The target is a putative toxin-antitoxin system toxin component, PIN family, from a Solirubrobacterales bacterium.

Target sequence: MTLRALCDTNVLVSAFIAGGPPSRVIESSIEGRVELVLADPVLGELERVLNLKLGFEPERVRNITALLINISVAQIGAPTQPVEAITGDLDDDVVLACGVNAGVHVIVSGDRRHMLPVREHSGIRIISPQALLAELLGEQ

Starting nanobody, numbered sequentially along the chain: EVKLVESGGGLVQPGGSLRLSCAASGSGSGLDLMGWYRQTPGKQRDLVADIDTDGSTRYGDSVKGRFTISRDNTKNTVYLQMNSLKPEDTAVYYCYGQGEFNLEYWGQGTQVTVSS

Here is the predicted structure of the unmutated complex.
């Protein structure tokens, strides 16, 4: 069974500005070893961070988002209902709700303070990029 | 690039104390989260303590009440005061930092050995 994964904004940003595990998660999605699910709130935040905080030109931002959409297997919209307060961070709670609504197996995050301590929500595991890669290679 | 430089490890008797220090240097060295993990052979790294820029702290269950983490944001330095040390605290202690976008940084590790 191919895992469906939703990456939070910081994993996606890190994948394009640094090497290491986040970029390898994206590579694994390109290779079909994991199925990437995109959330509209995450894509919106990604665009803002790349352009406004990191100064990427609009064309480069469009190329990155087009790549992500092209390799993804599904795109999920923002929640239409109030989200549960789970993580202690409202933006992270929106990400969890998107994962539930999309029926993903894992949410991928490097956030050691808010996301990773949750461990599991509604049958969805919250794991680091490195943990996902280890699972895909059978190292666990 | 951020570099973490650790100091303060060593050999100590049970019941003793050690103070670890870790300074972050380089471009972007004002890290959001700083802390310490430890590892014994054959195990994964376990959280010892961490502290964010607002002073909020988190401690591993086995060290709570004995260890105190603090940071000096002007020096980009984190400190771990380890009191009432036990043989079970013997491990390699790694300085850890997390910056923007959850980018992670690790020190080289320093050995702490508690033996009679």
């Amino acid at each position: 069974m191919t895992l469906r994964a939703l990456c939070d904004t910081n994993v996606l940003v890190s994948a394009f500005i640094a090497g290491g595990p986040p970029s390898r998660v994206i590579e694994s999605s390109i290779e079909g070893r994991v199925e990437l699910v995109l959330a509209d709130p995450v894509l919106g935040e990604l665009e803002r961070v790349l352009n406004l905080k990191l100064g990427f030109e609009p064309e480069r931002v469009r190329n990155i988002t087009a790549l992500l959409i092209n390799i993804s297997v599904a795109q999920i919209g923002a929640p239409t209902q109030p989200v549960e307060a789970i993580t202690g961070d409202l933006d992270d709670d929106v990400v969890l709700a998107c994962g539930v609504n999309a029926g993903v197996h894992v949410i991928v995050s490097g956030d050691r303070r808010h996301m990773l301590p949750v461990r599991e929500h509604s049958g969805i595991r919250i794991i680091s990029p490195q943990a996902l890669l280890a699972e895909l290679l059978g190292e666990q | 690039e951020v570099k973490l430089v650790e100091s303060g490890g060593g050999l100590v008797q049970p019941g003793g104390s050690l103070r670890l220090s870790c300074a972050a240097s380089g471009s972007g060295s004002g890290l959001d989260l700083m802390g310490w993990y430890r590892q014994t052979p054959g195990k994964q790294r376990d959280l010892v303590a961490d502290i964010d820029t607002d002073g909020s702290t988190r401690y591993g269950d086995s060290v709570k009440g004995r260890f105190t983490i603090s940071r000096d944001n002007t020096k980009n330095t984190v400190y771990l005061q380890m009191n009432s040390l036990k043989p079970e605290d013997t491990a390699v202690y790694y300085c850890y930092g997390q910056g923007e976008f959850n980018l992670e940084y690790w020190g080289q590790g320093t050995q702490v050995t508690v033996s009679s």

All structures and outcomes here were computed from models of the interface, not measured.

## Round 1: Leu103 to Ile

After the edit of Leu103 to Ile in CDR3, the binder was predicted to bind far more loosely. Leucine had rested against the target's helical Ser14, whereas the variant could not be placed reliably. Isoleucine branches closer to the backbone, which may have crowded this spot. The starting design remained the current lead.

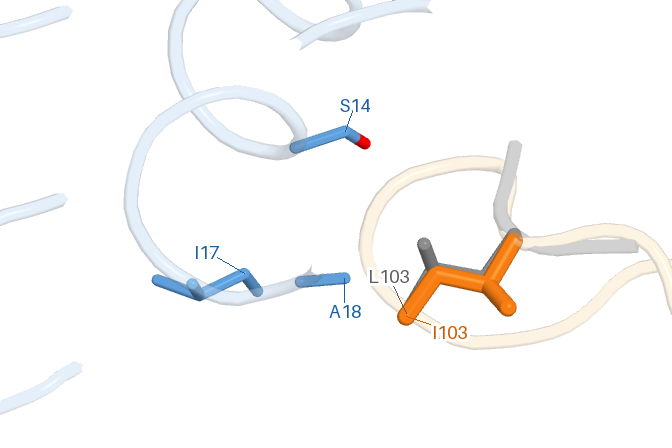
Leu103 (gray) to Ile (orange), overlaid on the earlier pose, beside target Ser14, Ile17 and Ala18 (blue). Dashes in these pictures mark polar contacts in a single prediction; only those that persist from model to model count as bonds in the text.

## Round 2: Asn102 to Ser

Against the current lead, Asn102 to Ser in CDR3 lost on predicted binding. Serine kept the hydrogen bond to target Asn10 and the contact with Gly110, but no longer nestled against Asn10 or Asp111. The binder's Phe101 also lost touch with target Lys53. The smaller side chain apparently left the site underfilled.

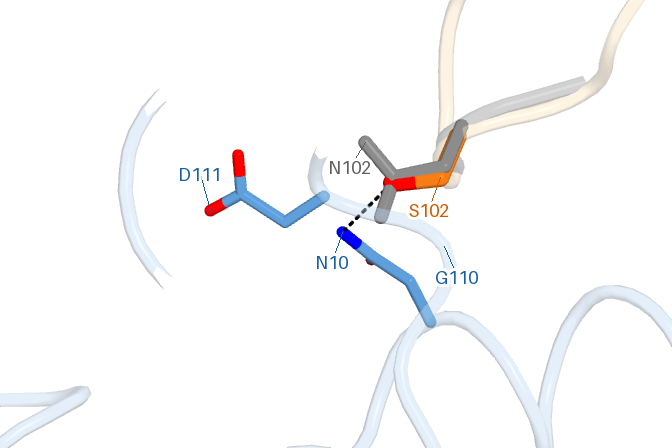
Asn102 to Ser, with target Asn10, Gly110 and Asp111.

## Round 3: Gln98 to Leu

Gln98 to Leu in CDR3 came out far worse in predicted binding. Glutamine had hydrogen-bonded to the backbone of target Gly110, something leucine's hydrocarbon side chain cannot do. The variant had no dependable docked structure, suggesting that this polar link helped anchor the loop.

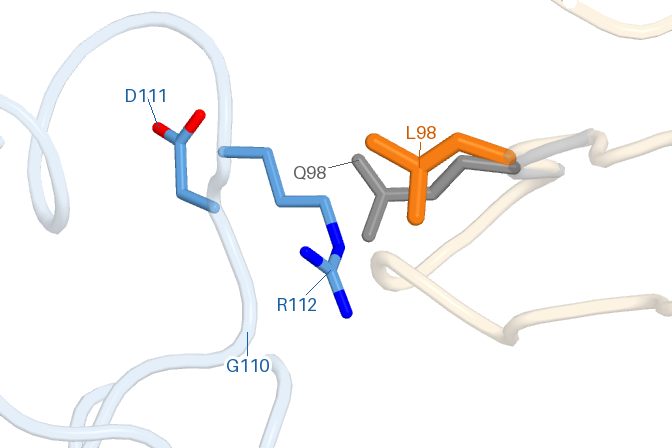
Gln98 to Leu, with target Gly110, Asp111 and Arg112.

## Round 4: Thr57 to Ser and Tyr96 to Arg

With Thr57 to Ser in CDR2 and Tyr96 to Arg in CDR3, computed affinity declined sharply. Thr57 had made no lasting target contact, while Tyr96 had lain against target Arg112 and hydrogen-bonded to it. No trustworthy binding arrangement emerged. Repulsion between the two arginines was a plausible cause, but neither edit was tested alone.

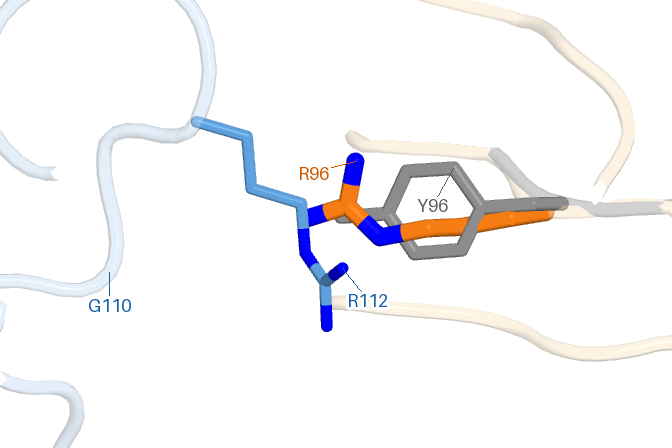
Tyr96 to Arg, overlaid on the earlier pose, with target Gly110 and Arg112.

## Round 5: Tyr96 to Met

In the Tyr96 to Met variant, predicted recognition of the target improved. Methionine gave up the hydrogen bond to target Arg112 but stayed in contact with it. A flexible, uncharged side chain may have fitted along the arginine better than a rigid ring did. This variant became the current lead.

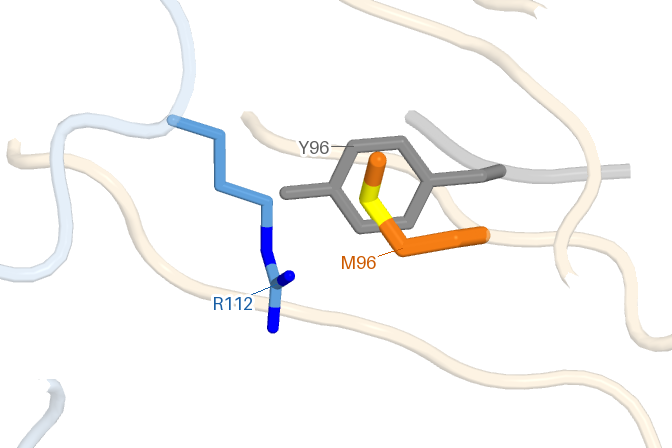
Tyr96 to Met, with target Arg112.

## Round 6: Phe101 to Ile

The prediction for Phe101 to Ile in CDR3 was a large loss of binding. Phenylalanine had sat among the target's helical residues Asn10, Val13, Ile17, Val49, Lys53 and Leu54, with its backbone hydrogen-bonded to Ser14. With isoleucine, the model found no convincing placement. Although also hydrophobic, isoleucine probably lacked the size and flat shape to fill this pocket.

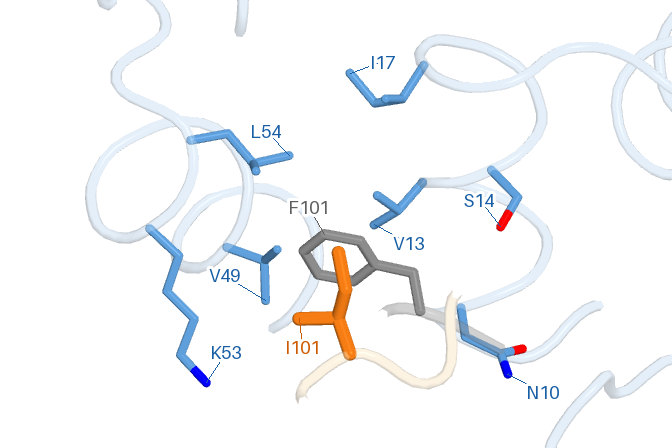
Phe101 to Ile, with target Asn10, Val13, Ser14, Ile17, Val49, Lys53 and Leu54.

## Round 7: Gln98 to Asn

After Gln98 to Asn, the binder was predicted to bind more loosely. In the current lead, glutamine bonded to the backbone of target Gly110 and leaned on Arg112. Asparagine, one carbon shorter, only grazed them, and the binder's Asn102 lost its hydrogen bond to target Asn10. Taken with the leucine result, this suggested that the position needed both reach and a polar tip.

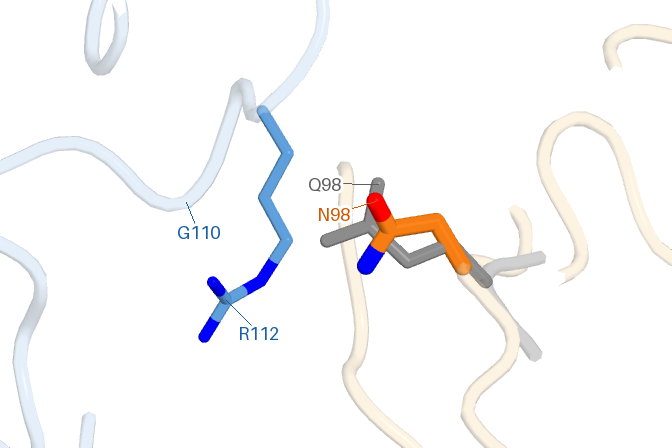
Gln98 to Asn, with target Gly110 and Arg112.

## Round 8: Ser56 to Asp

Against the current lead, Ser56 to Asp in CDR2 won on predicted binding. Serine had only brushed target Arg113, whereas the new residue formed a backbone hydrogen bond to it. Negative charge near the arginine may also have helped, although no new salt bridge appeared. Asp56 joined Met96 in the current lead.

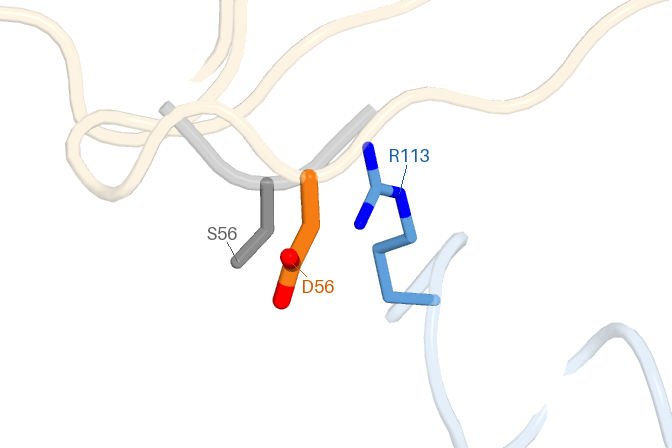
Ser56 to Asp, with target Arg113.

## Round 9: Asn102 to Ser

Asn102 to Ser, now made in the updated lead, came out worse in predicted binding. Asparagine had touched target Gly110 and Asp111, while serine reached only Gly110. Contact with Asp111 had disappeared in round 2 as well, supporting the inference that serine was too small here.

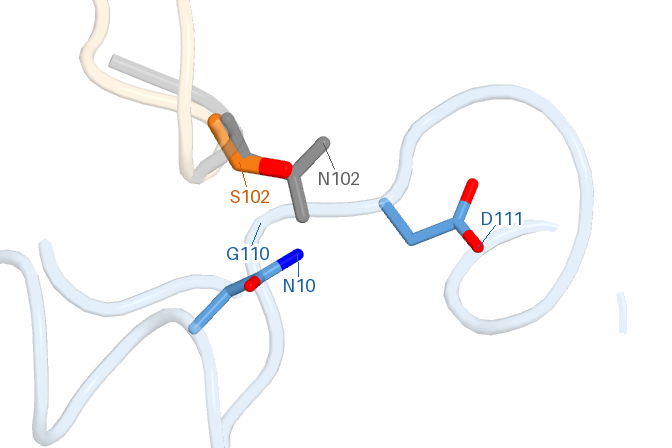
Asn102 to Ser in the updated design, with target Asn10, Gly110 and Asp111.

## Round 10: Arg58 to Tyr

With Arg58 to Tyr in CDR2, computed affinity declined. Arginine had hydrogen-bonded to the backbone of target Arg112 and lain against Arg113, despite their like charges. Tyrosine lost that bond and scarcely met Arg113. Removing the charge conflict evidently did not compensate, nor did a new hydrogen bond from the binder's Asn102 to the backbone of target Asp111.

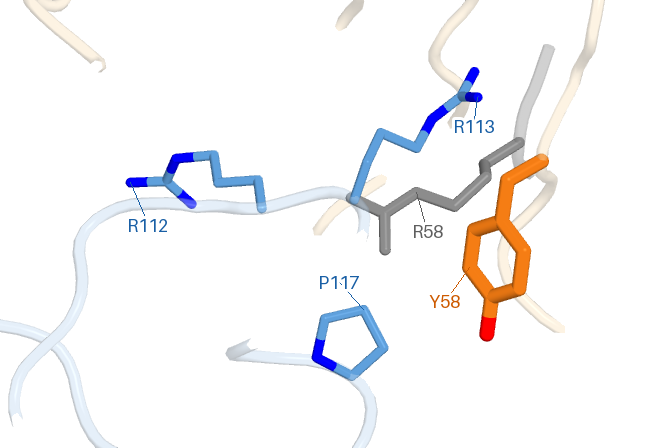
Arg58 to Tyr, with target Arg112, Arg113 and Pro117.

## Round 11: Arg58 to Pro

In the Arg58 to Pro variant, predicted recognition was poorer than in the current lead. Proline stayed against target Arg113, and the binder's Leu33 and Asp52 gained close contact with target Arg112 and Arg113, respectively. Like tyrosine, however, proline made no hydrogen bond to the Arg112 backbone, pointing to that bond as arginine's likely contribution.

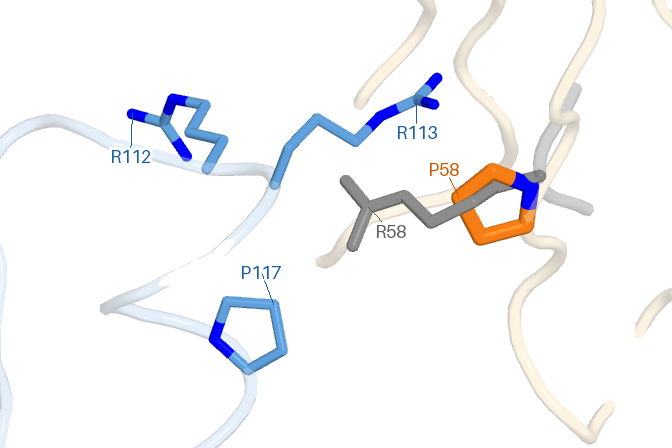
Arg58 to Pro, with target Arg112, Arg113 and Pro117.

## Round 12: Ser29 to Ala and Gly99 to Ala

The prediction for Ser29 to Ala in CDR1, together with Gly99 to Ala in CDR3, was a gain in binding. Neither position touched the target consistently before or after, so contacts did not explain the result. Replacing glycine can stiffen a loop, but the two effects could not be separated. Both alanines were carried into the current lead.

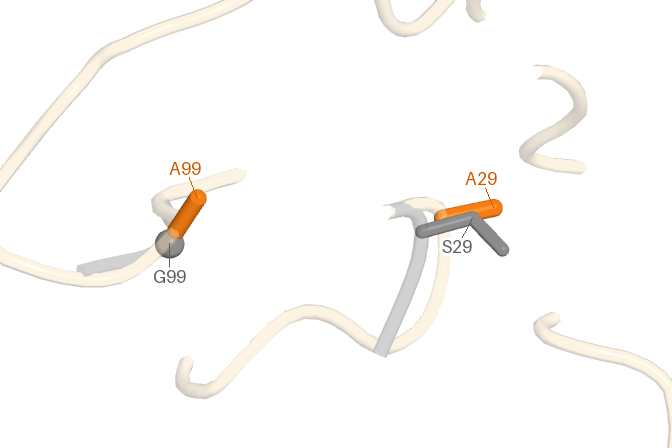
Ser29 to Ala and Gly99 to Ala, with no target residue near enough to draw.

## Round 13: Asp50 to Gly and Glu100 to Ser

After Asp50 to Gly in CDR2 and Glu100 to Ser in CDR3, the binder was expected to bind far more loosely. The salt bridges from Asp50 to target Arg113 and from Glu100 to target Lys53 both vanished. The binder's Leu33 and Asp56 also let go of Arg113, and Arg58 lost its bond to the Arg112 backbone, while Leu103 gained contact with target Ala18. Lost charge pairing probably loosened the wider network, though each edit's share was unknown.

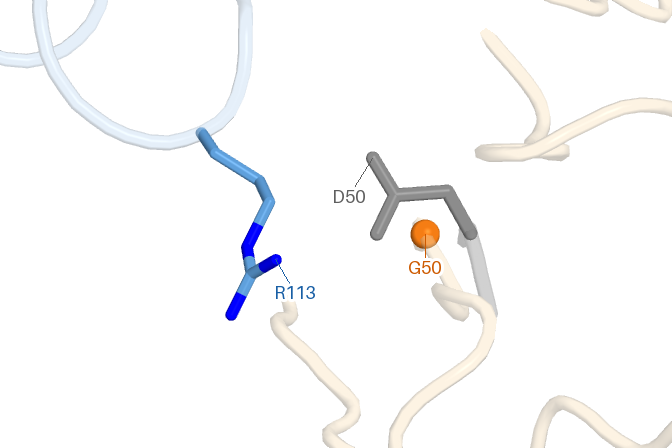
Asp50 to Gly, with target Arg113.

## Round 14: Asp56 to Tyr

Against the current lead, Asp56 to Tyr lost on modelled binding. Tyrosine kept the backbone hydrogen bond to target Arg113 and even added close contact with it. Since aspartate outperformed both serine and tyrosine, its negative charge seemed to matter more than extra contact area.

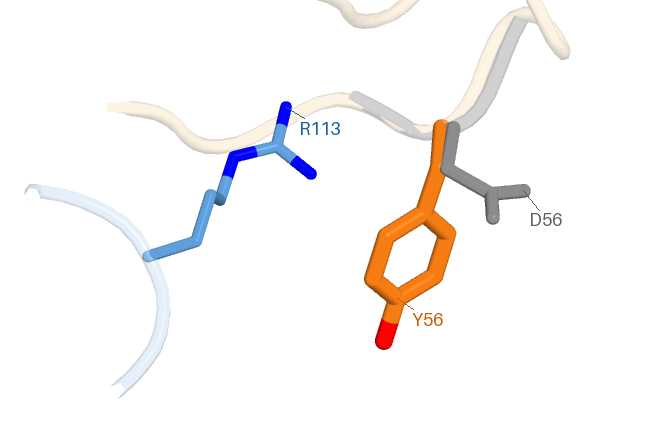
Asp56 to Tyr, with target Arg113.

## Round 15: Leu33 to Phe

Leu33 to Phe in CDR1 came out worse in predicted binding. Both side chains lay against target Arg113. Elsewhere, the binder's Asn102 settled against target Asn10 and Glu104 gained a hydrogen bond to target Gln130, but Gln98 lost contact with target Arg112. The bulkier ring may have shifted the fit, though the contacts gave no clear explanation.

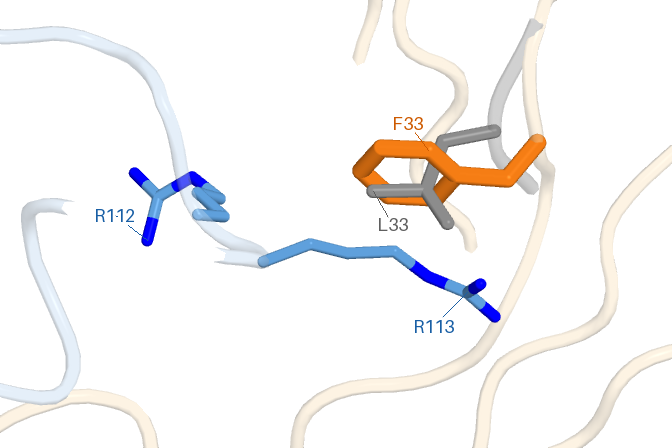
Leu33 to Phe, with target Arg112 and Arg113.

## What the predictions favored

The best design came from round 12 and carried Ser29 to Ala, Ser56 to Asp, Tyr96 to Met and Gly99 to Ala. It was predicted to bind far better than the start, with a confidently modelled interface.

Final sequence: EVKLVESGGGLVQPGGSLRLSCAASGSGAGLDLMGWYRQTPGKQRDLVADIDTDGDTRYGDSVKGRFTISRDNTKNTVYLQMNSLKPEDTAVYYCMGQAEFNLEYWGQGTQVTVSS

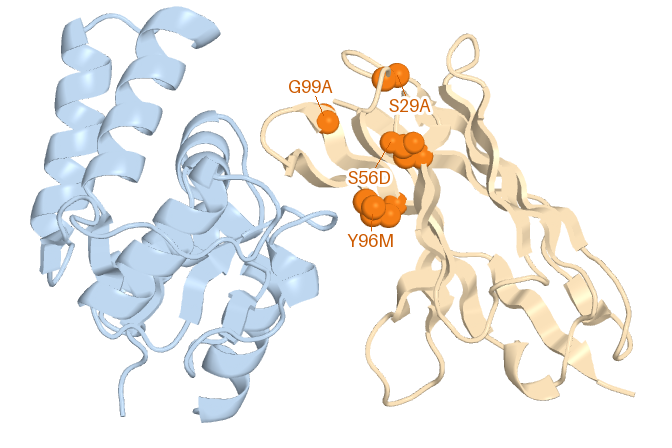
The final complex, with the target pale blue, the binder pale orange and the changed side chains as orange spheres.

The predictions favored a binder that surrounded the target's Arg112 and Arg113 loop with acidic and close-fitting side chains. Asp50 and Asp52 paired with Arg113, supported by Asp56 and Leu33. Glu104 paired with Arg112, flanked by flexible Met96 and the hydrogen-bonding framework residue Tyr37. Long polar side chains, Arg58 and Gln98, reached that loop's backbone.

On the target's helices, the models favored aromatic Phe101 in the largely hydrophobic pocket, acidic Glu100 beside Lys53, Leu103 against Ser14, and the amide of Asn102 spanning from Asn10 to the loop. They argued against shortening binder residues 98 or 102, replacing Arg58 with tyrosine or proline, and placing isoleucine at 101 or 103 or aromatic rings at 33 or 56. On the less certain evidence of paired edits, they also disfavored positive charge at 96 and removal of the acids at 50 and 100.